Binder design against the GUN4-like domain-containing protein from Chroococcales

Target, GUN4-like domain-containing protein (the sequence may be one domain of it): MDAQNQLLEISEQLRSISARLGYIEDKLMLVTDIDRYNQLQEFLKEGNFQEADTETSNIILTVANKDRETFTPNDMIDFPCNVLTVIDRLWKTYSKDKFGFSQQLAIYQSIGGTIETLMAQDVNVLREFGEQVGWRNDGEWINDTNYDQLDFSLNAPVGLFPAIWWKSPYGLKMVCFCFTRLLKCNLQ
Starting binder, a 92-residue minibinder: GKRPVFANEEIKKKVKGDDDILNVIELLKNKAIDEEDVEIGGKKAKADAFQSADDDNEFTYIFQFEDSLLRIKVKKEGDNLIVFDVKKVPLK

In silico complex, binder last:
């Protein structure tokens, strides 16, 4: 009797697990972009924040169907919210919440940044933001000659990464447009 | 209007070697550029301009033509527009 009841309970658990696996498999068929984020996740799991930073930019450019030189503020206006959300979640998950777009937006707001300062592209707020997250040090912004000298560890300033996704001919205008997009996507 | 000055001979050669660049420089002499549609040398372009975060007197101008993007960086000194960077990128 007791053994027969245990077999019935195990059978129900196996049926439930099988149904849950079927549901997961069905949903995985709908996710056509799993490969899009795999490399970013692997770099972040390894603590390789430099390659994760580069891969973040690659994902954004690939989704926009652009390269670094042709990526424009217009590309950001309707950029898919889910892409920004997944990238942000990956950075937060593997950095103990130190990094990610949502952390950068929170820092921007904490120093007086608003939708109005984003629309105005207020350079004074952008300079203070850059100093807070480590994009600007001693009056110098991150560039091709100083990037490799960043602290690519969890000891880096809060919000430092992702650090180079905005590097395009439009410069900090891309930051303003991205942060505006984050607000419209409700990434807070 | 403003007087364009080239920072060095390399910039001067780039400007003189490309009619689109030359026509844009001629436009910048006499027109304040905002985010707007313009016609330059018979070609339509989407123009934009913004201040550098590094220097209050430095400005970047972007002209997106149908098949190329042109970026020009200037430093404003009095009546001079010192052109110190010119880049042209093909678009697909």
């Amino acid at each position: 009797m007791d053994a027969q009841n245990q077999l019935l309970e195990i059978s129900e658990q196996l049926r439930s697990i099988s149904a849950r696996l079927g549901y997961i498999e069905d949903k995985l068929m709908l996710v056509t972009d799993i490969d899009r984020y795999n490399q970013l996740q692997e770099f972040l799991k390894e603590g390789n924040f430099q390659e994760a930073d580069t891969e973040t930019s690659n994902i954004i450019l690939t989704v926009a169907n652009k390269d670094r030189e042709t990526f424009t503020p217009n590309d950001m206006i309707d950029f898919p919210c889910n892409v920004l959300t997944v990238i942000d979640r990956l950075w937060k998950t593997y950095s103990k919440d130190k990094f990610g777009f949502s952390q950068q937006l929170a820092i921007y707001q904490s120093i007086g940044g608003t939708i109005e300062t984003l629309m105005a592209q207020d350079v004074n707020v952008l300079r203070e933001f850059g100093e807070q997250v480590g994009w600007r040090n001693d009056g110098e912004w991150i560039n091709d000659t100083n990037y490799d000298q960043l602290d690519f560890s969890l000891n880096a300033p809060v919000g430092l990464f992702p650090a180079i996704w905005w590097k395009s001919p439009y410069g900090l205008k891309m930051v303003c447009f991205c942060f505006t997009r984050l607000l419209k996507c409700n990434l807070q | 209007g403003k007087r364009p000055v080239f920072a060095n001979e390399e910039i001067k050669k780039k400007v003189k070697g490309d009619d689109d660049i030359l026509n844009v420089i001629e436009l910048l002499k006499n027109k304040a550029i905002d985010e707007e549609d313009v016609e330059i040398g018979g070609k339509k372009a989407k123009a934009d301009a913004f201040q550098s975060a590094d220097d209050d007197n430095e400005f970047t101008y972007i002209f997106q033509f149908e098949d190329s993007l042109l970026r020009i960086k200037v430093k404003k000194e009095g009546d001079n527009l010192i052109v110190f960077d010119v880049k042209k990128v093909p678009l697909k």

The site on the target is built from several separated segments. One loop supplies Glu69, Thr70 and Thr72 and runs into a helix at Pro73 and Asn74. Gln121 sits in a loop just before a helix carrying Val123, Leu126 and Arg127, and Trp141 lies in another loop. A further loop, Ser168 to Tyr170, leads into a helix with Leu172 and Lys173. The surface therefore mixes exposed rings, two basic side chains and one acidic one.

The starting binder met this surface mainly with its strands and the loop after strand 3. Its Asp48 formed a salt bridge with target Lys173, its Phe50 lay against Tyr170, and its Asp56 paired with Arg127. Binder Ile62 covered Pro169 and Tyr170, while Lys87 formed a salt bridge with Glu69. Every structure and binding effect described here came from computation; none was measured. Each mutant was built on the reference, meaning the best design up to that point.

1. D54N changed a loop residue just after strand 3 of the binder. In the starting design, Asp54 hydrogen-bonded to target Trp141. The mutation is predicted to stabilize the complex, and the mutant became the new reference. Asn54 kept the hydrogen bond to Trp141. Elsewhere, binder Glu35 gained a hydrogen bond to Asn74, Asp48 touched Tyr170 and Leu69 touched Glu69, while Lys87 lost its salt bridge with Glu69. Asparagine is about the size of aspartate but uncharged, so the hydrogen bond evidently did not need the charge; the contacts do not show why the change helped.

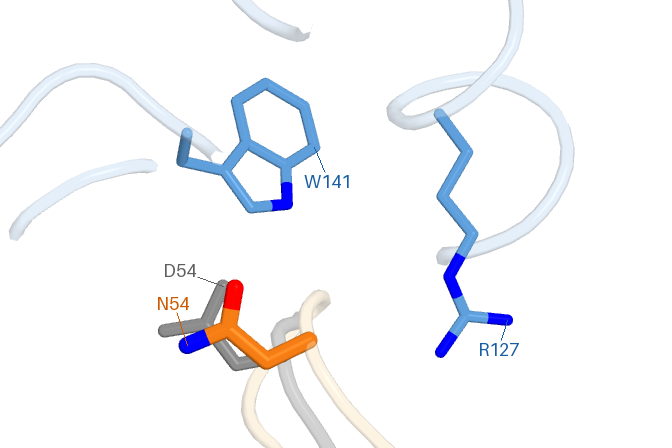
Close-up of D54N with target Arg127 and Trp141, the old side chain in gray, the new one in orange and the target's residues in blue. Each close-up shows one of several predicted models, with close polar atoms joined by dashes; a bond that most other predictions lack is treated as absent in the text.

2. D56E lengthened an acidic side chain in the same binder loop. Asp56 had formed a salt bridge with target Arg127. The mutant is less likely to bind, by the model, and the reference stayed as it was. Glu56 made no lasting contact with the target. Since the charge was unchanged, the likely reason is size: the longer side chain seems not to have fitted the same pairing.

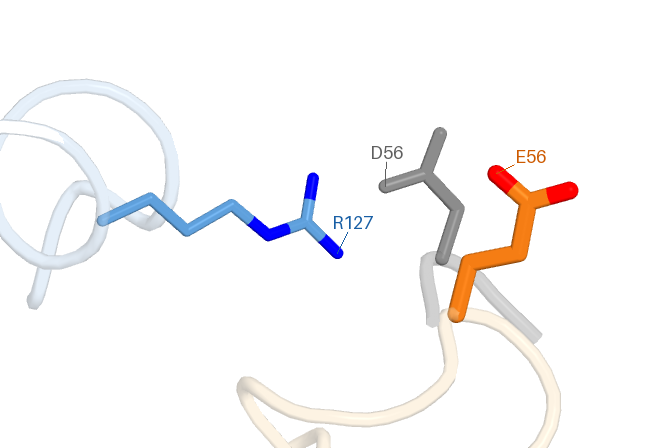
Close-up of D56E in the binder loop, with target Arg127.

3. F50W replaced one aromatic residue with a larger one in strand 3 of the binder. Phe50 had rested on target Tyr170 and Lys173. With this mutation the modelled interface improves, and W50 was carried forward in the new reference. Trp50 covered the same two target residues, and binder Ala53 came into contact with Val123. Two contacts were lost, Asp48 with Tyr170 and Leu69 with Glu69. A plausible reason is that tryptophan offers a broader aromatic surface to Tyr170 and Lys173.

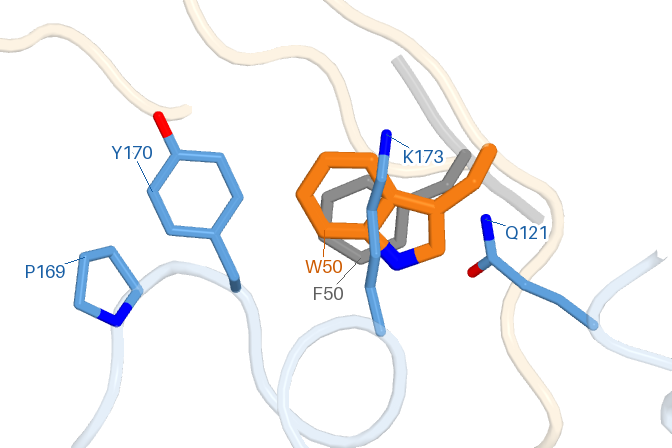
Close-up of F50W in strand 3, with target Gln121, Pro169, Tyr170 and Lys173.

4. Q51R/R71E altered charge at two binder positions. Gln51, in strand 3, had lain against target Val123, and Arg71, in strand 5, against Pro169. The pair is predicted to be strongly deleterious, so the reference was kept. The model did not settle on a reliable placement for the mutant, which leaves no new contacts to interpret. Arg51 would bring a charge to nonpolar Val123, and Glu71 would reverse a charge in a region that includes acidic Glu69. Either could have contributed, and this mutant cannot separate them.

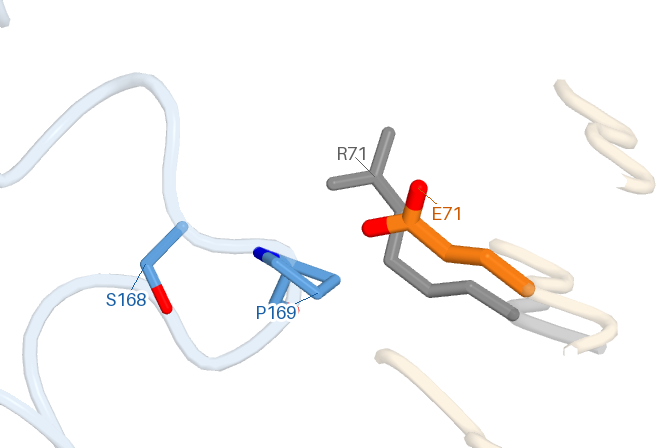
Close-up of the R71E part of the double mutant, with target Ser168 and Pro169.

5. Q64L exchanged a polar side chain for a nonpolar one in strand 4 of the binder. Gln64 had made only slight contact with target Thr72 and Tyr170. The mutant ranks higher than the reference and replaced it. Leu64 still touched Thr72 and Tyr170 lightly, and now Glu69 too, while binder Leu69 regained its contact with Glu69. A nonpolar side chain may suit the edge of this surface better than an amide, though such light contacts explain the gain only in part.

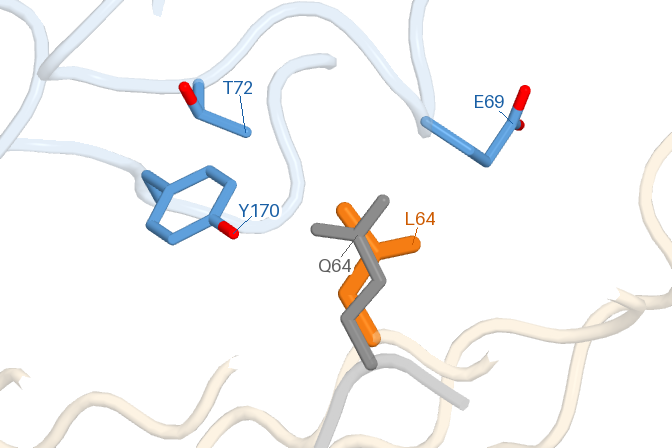
Close-up of Q64L in strand 4, with target Glu69, Thr72 and Tyr170.

6. R71L, in strand 5, removed a positive charge from the binder. Arg71 touched target Pro169 only lightly in the reference. By the model, this mutant is far less likely to bind, and Arg71 was retained. No dependable placement emerged, so its contacts cannot be read. The effect is larger than the light contact with Pro169 would suggest. One inference is that this position needs a polar, positively charged side chain rather than a nonpolar one.

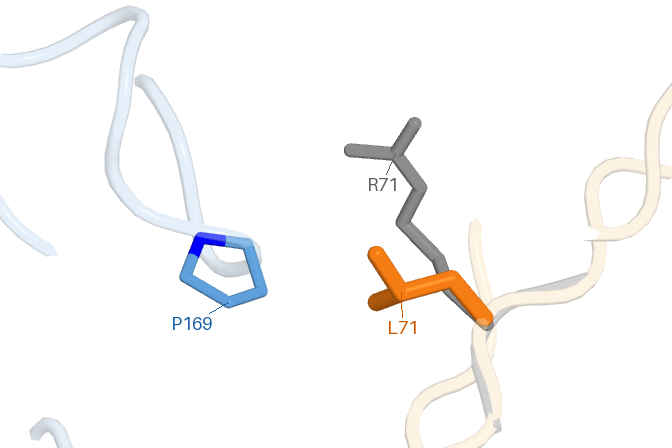
Close-up of R71L laid onto the earlier design's pose, with target Pro169.

7. W50M/L69H changed two binder residues at once. Trp50, in strand 3, covered target Tyr170 and Lys173; Leu69, in strand 5, lay against Glu69 and Pro169. Together the mutations are predicted to destabilize the complex, and neither was kept. Met50 and His69 touched the same target residues as their predecessors, but binder Gln51 lost its contact with Val123. The loss of an aromatic ring at 50 or of a nonpolar side chain at 69 may be responsible; the mutant does not say which.

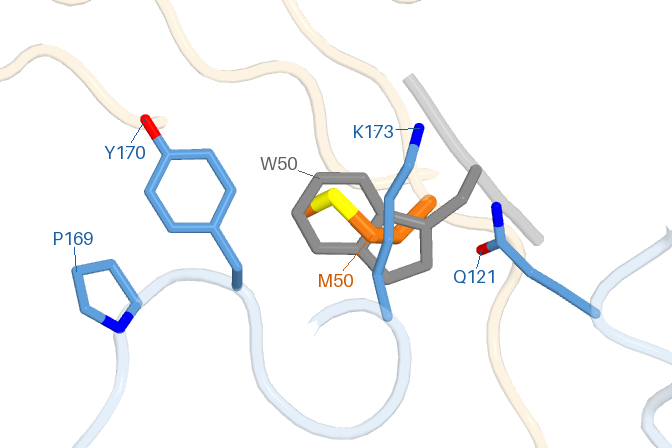
Close-up of the W50M part of the double mutant, with target Gln121, Pro169, Tyr170 and Lys173.

8. E35N/R71K paired a loop mutation with one in strand 5 of the binder. Glu35 had hydrogen-bonded to target Asn74, and Arg71 had grazed Pro169. The combination is predicted to be beneficial, and both mutations entered the new reference. Asn35 kept the hydrogen bond to Asn74, while the Lys71 side chain formed one to the backbone of Pro169. The backbone of binder Ala49 gained a hydrogen bond to Lys173, and Leu64 settled against Thr70; Val89 lost its contact with Glu69. Lysine preserves the positive charge at 71, which may matter, but the gain cannot be assigned to either mutation alone.

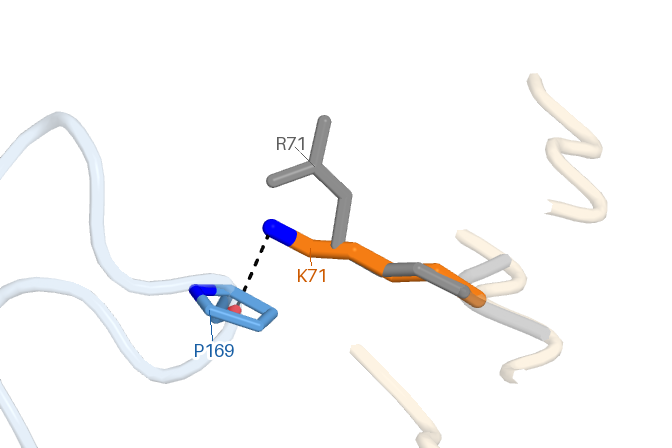
Close-up of the R71K part of the double mutant, with target Pro169.

9. D79N neutralized an acidic residue in a binder loop. Asp79 had no lasting contact with the target. The mutation is predicted to be neutral, and the reference was left unchanged. Asn79 made no lasting contact either. Its distance from the interface is the likely reason that losing the charge had so little effect.

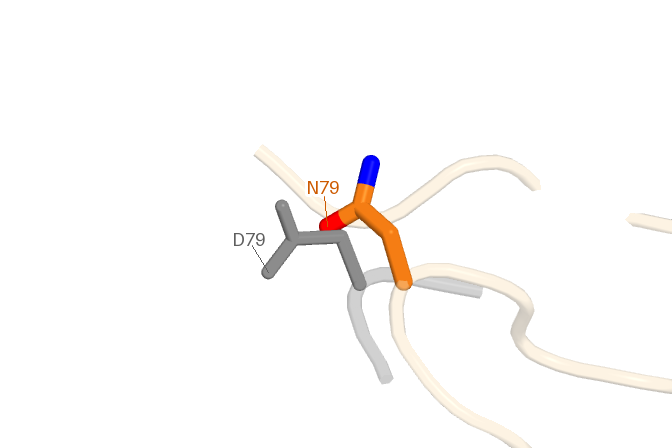
Close-up of D79N in a binder loop, with no target residue near enough to be drawn.

10. D48W/N54W introduced two large aromatic residues into the binder. Asp48, in strand 3, both touched target Lys173 and formed a salt bridge with it; Asn54, in the following loop, hydrogen-bonded to Trp141. The double mutant ranks far lower than the reference and was set aside. The model gave no trustworthy placement for it. Tryptophan has no negative charge with which to pair with Lys173, a probable part of the problem, although the change at 54 may have contributed as well.

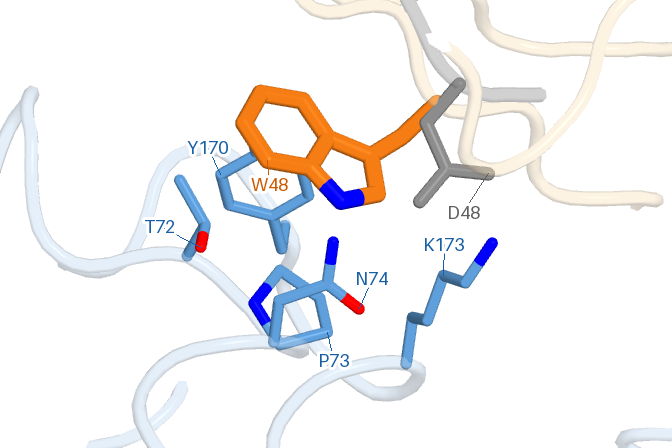
Close-up of the D48W part of the double mutant laid onto the earlier design's pose, with target Thr72, Pro73, Asn74, Tyr170 and Lys173.

11. D48K/V89M reversed the charge at binder position 48 and changed a nonpolar residue in strand 6. Asp48 held its salt bridge with target Lys173, while Val89 brushed Glu69. With both mutations the modelled interface deteriorates severely, and the reference stood. Again there was no reliable placement to examine. Lys48 would set one positive charge against another at Lys173, so repulsion is a reasonable inference, but the share due to Met89 is unknown.

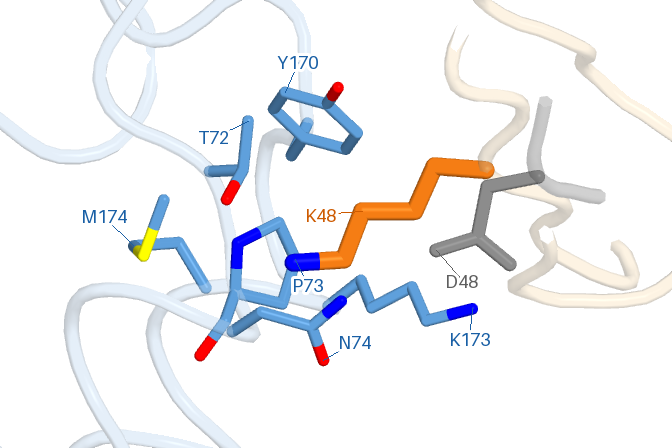
Close-up of the D48K part of the double mutant laid onto the earlier design's pose, with target Thr72, Pro73, Asn74, Tyr170, Lys173 and Met174.

12. A49G/I62V trimmed two binder side chains. The backbone of Ala49, in strand 3, hydrogen-bonded to target Lys173, and Ile62, in strand 4, covered Pro169 and Tyr170. The pair is predicted to stabilize the complex, and the reference now carried both. Gly49 kept the backbone hydrogen bond, which does not depend on a side chain. Val62 stayed on Tyr170 but left Pro169. Binder Asp48 also touched Tyr170, and Val89 again lay against Glu69. The smaller side chains may have allowed a better fit, but the contacts do not show which mutation mattered.

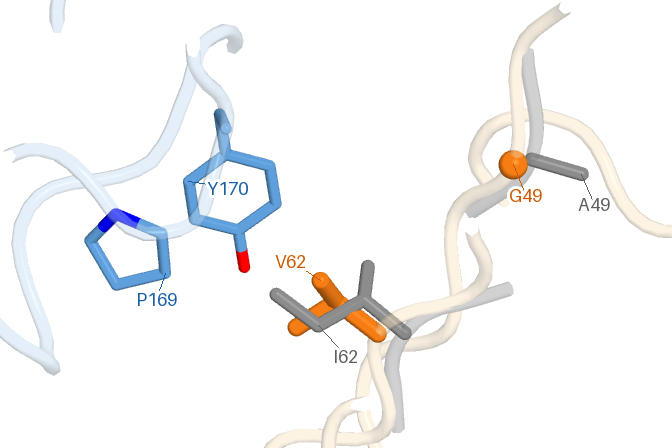
Close-up of A49G and I62V, with target Pro169 and Tyr170.

13. V89I enlarged a nonpolar side chain in strand 6 of the binder. Val89 lay against target Glu69. The mutant ranks level with the reference, which was retained. Ile89 kept the same contact. The two side chains are both nonpolar and similar in shape, which probably explains the lack of any clear effect.

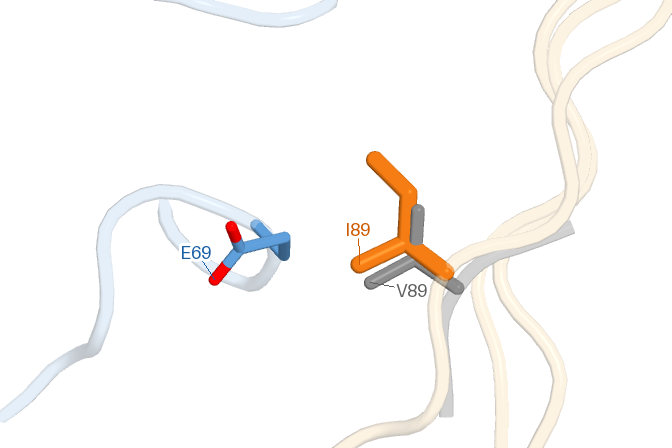
Close-up of V89I in strand 6, with target Glu69.

14. L64Y/V89M changed neighbouring parts of the binder's contact with the target's Glu69 loop. Leu64, in strand 4, lay against target Thr70, and Val89, in strand 6, against Glu69. Together they are predicted to be highly deleterious, and the reference was not altered. Yet Tyr64 formed hydrogen bonds to Tyr170 and to the backbone of Glu69 and also lay against Tyr170, while Met89 kept its contact with Glu69. The losses came elsewhere: Asp48 no longer touched Lys173, Ala53 left Val123 and Leu91 left Glu69. The bulk of tyrosine may have disturbed these neighbours, but Met89 cannot be excluded.

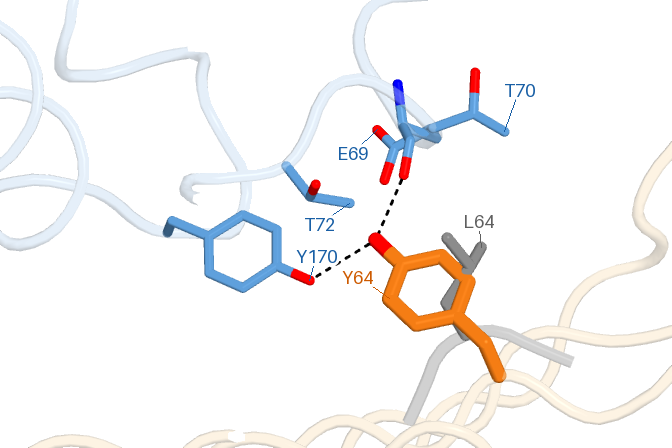
Close-up of the L64Y part of the double mutant, with target Glu69, Thr70, Thr72 and Tyr170.

15. L64V shortened the nonpolar side chain in strand 4 of the binder. Leu64 lay against target Thr70. The mutation is predicted to destabilize the complex, so Leu64 remained. Val64 lost Thr70 and only skimmed Tyr170. The shorter side chain probably reached too little of the target.

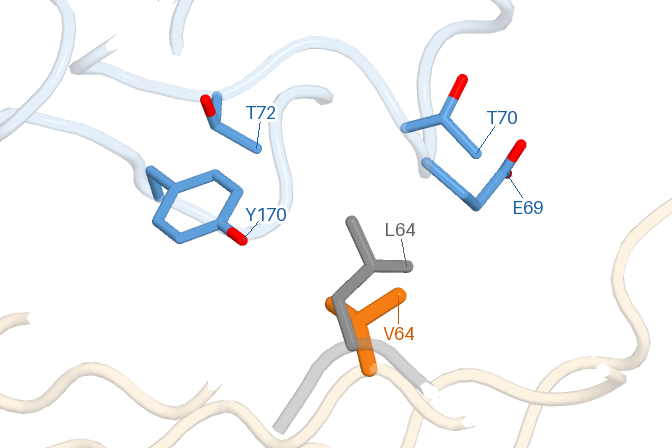
Close-up of L64V in strand 4, with target Glu69, Thr70, Thr72 and Tyr170.

The best design overall was mutant 12, which carries E35N, A49G, F50W, D54N, I62V, Q64L and R71K. It ranks far higher than the starting binder, and its modelled interface is confident.

Final binder: GKRPVFANEEIKKKVKGDDDILNVIELLKNKAIDNEDVEIGGKKAKADGWQSANDDNEFTYVFLFEDSLLKIKVKKEGDNLIVFDVKKVPLK

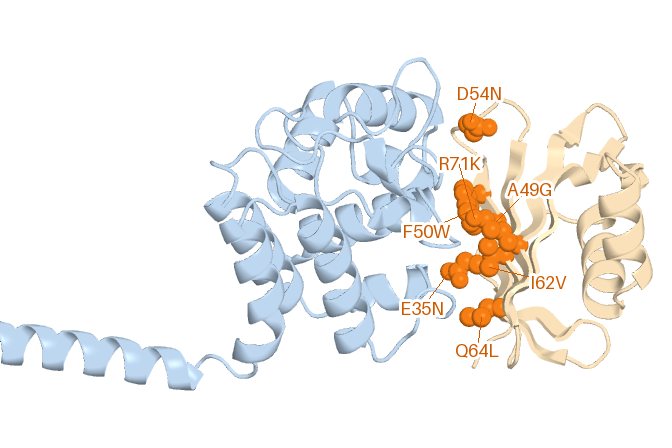
The whole final complex, with the target in pale blue, the binder in pale orange and the side chains that differ from the start shown as orange spheres.

What this target wants from a binder

The predictions favor acidic side chains opposite the target's two basic residues. Asp48 pairs with Lys173, and both mutants lacking that acid fell far, though each carried a second mutation. Asp34 also pairs with Lys173 in the final model but was never varied. At 56, aspartate is favored for Arg127; the longer glutamate lost the pairing.

Position 50 favors a broad aromatic residue over Tyr170 and Lys173, with tryptophan ahead of phenylalanine. Methionine did worse, but only alongside L69H. Position 64 favors leucine: glutamine and valine both ranked lower, and tyrosine failed in company with V89M. Position 71 favors a positive charge near Pro169. Leucine alone was strongly unfavorable there, and glutamate failed together with Q51R.

At 54, uncharged asparagine is preferred to aspartate for meeting Trp141. Valine and isoleucine serve equally at 89, while methionine appeared only in failing pairs and remains doubtful. Small residues at 49 and 62 are favored as a pair, and the hydrogen bond from 49 to Lys173 needs only backbone. Ala53 likewise uses its backbone to reach Arg127 and Trp141. Position 79, away from the interface, tolerated a change of charge.

The main things to avoid are lost or reversed charge at 48 and 71, and side chains at 56 or 64 whose length does not suit the site. As mutant 14 showed, new local contacts do not guarantee a better predicted complex if others are lost.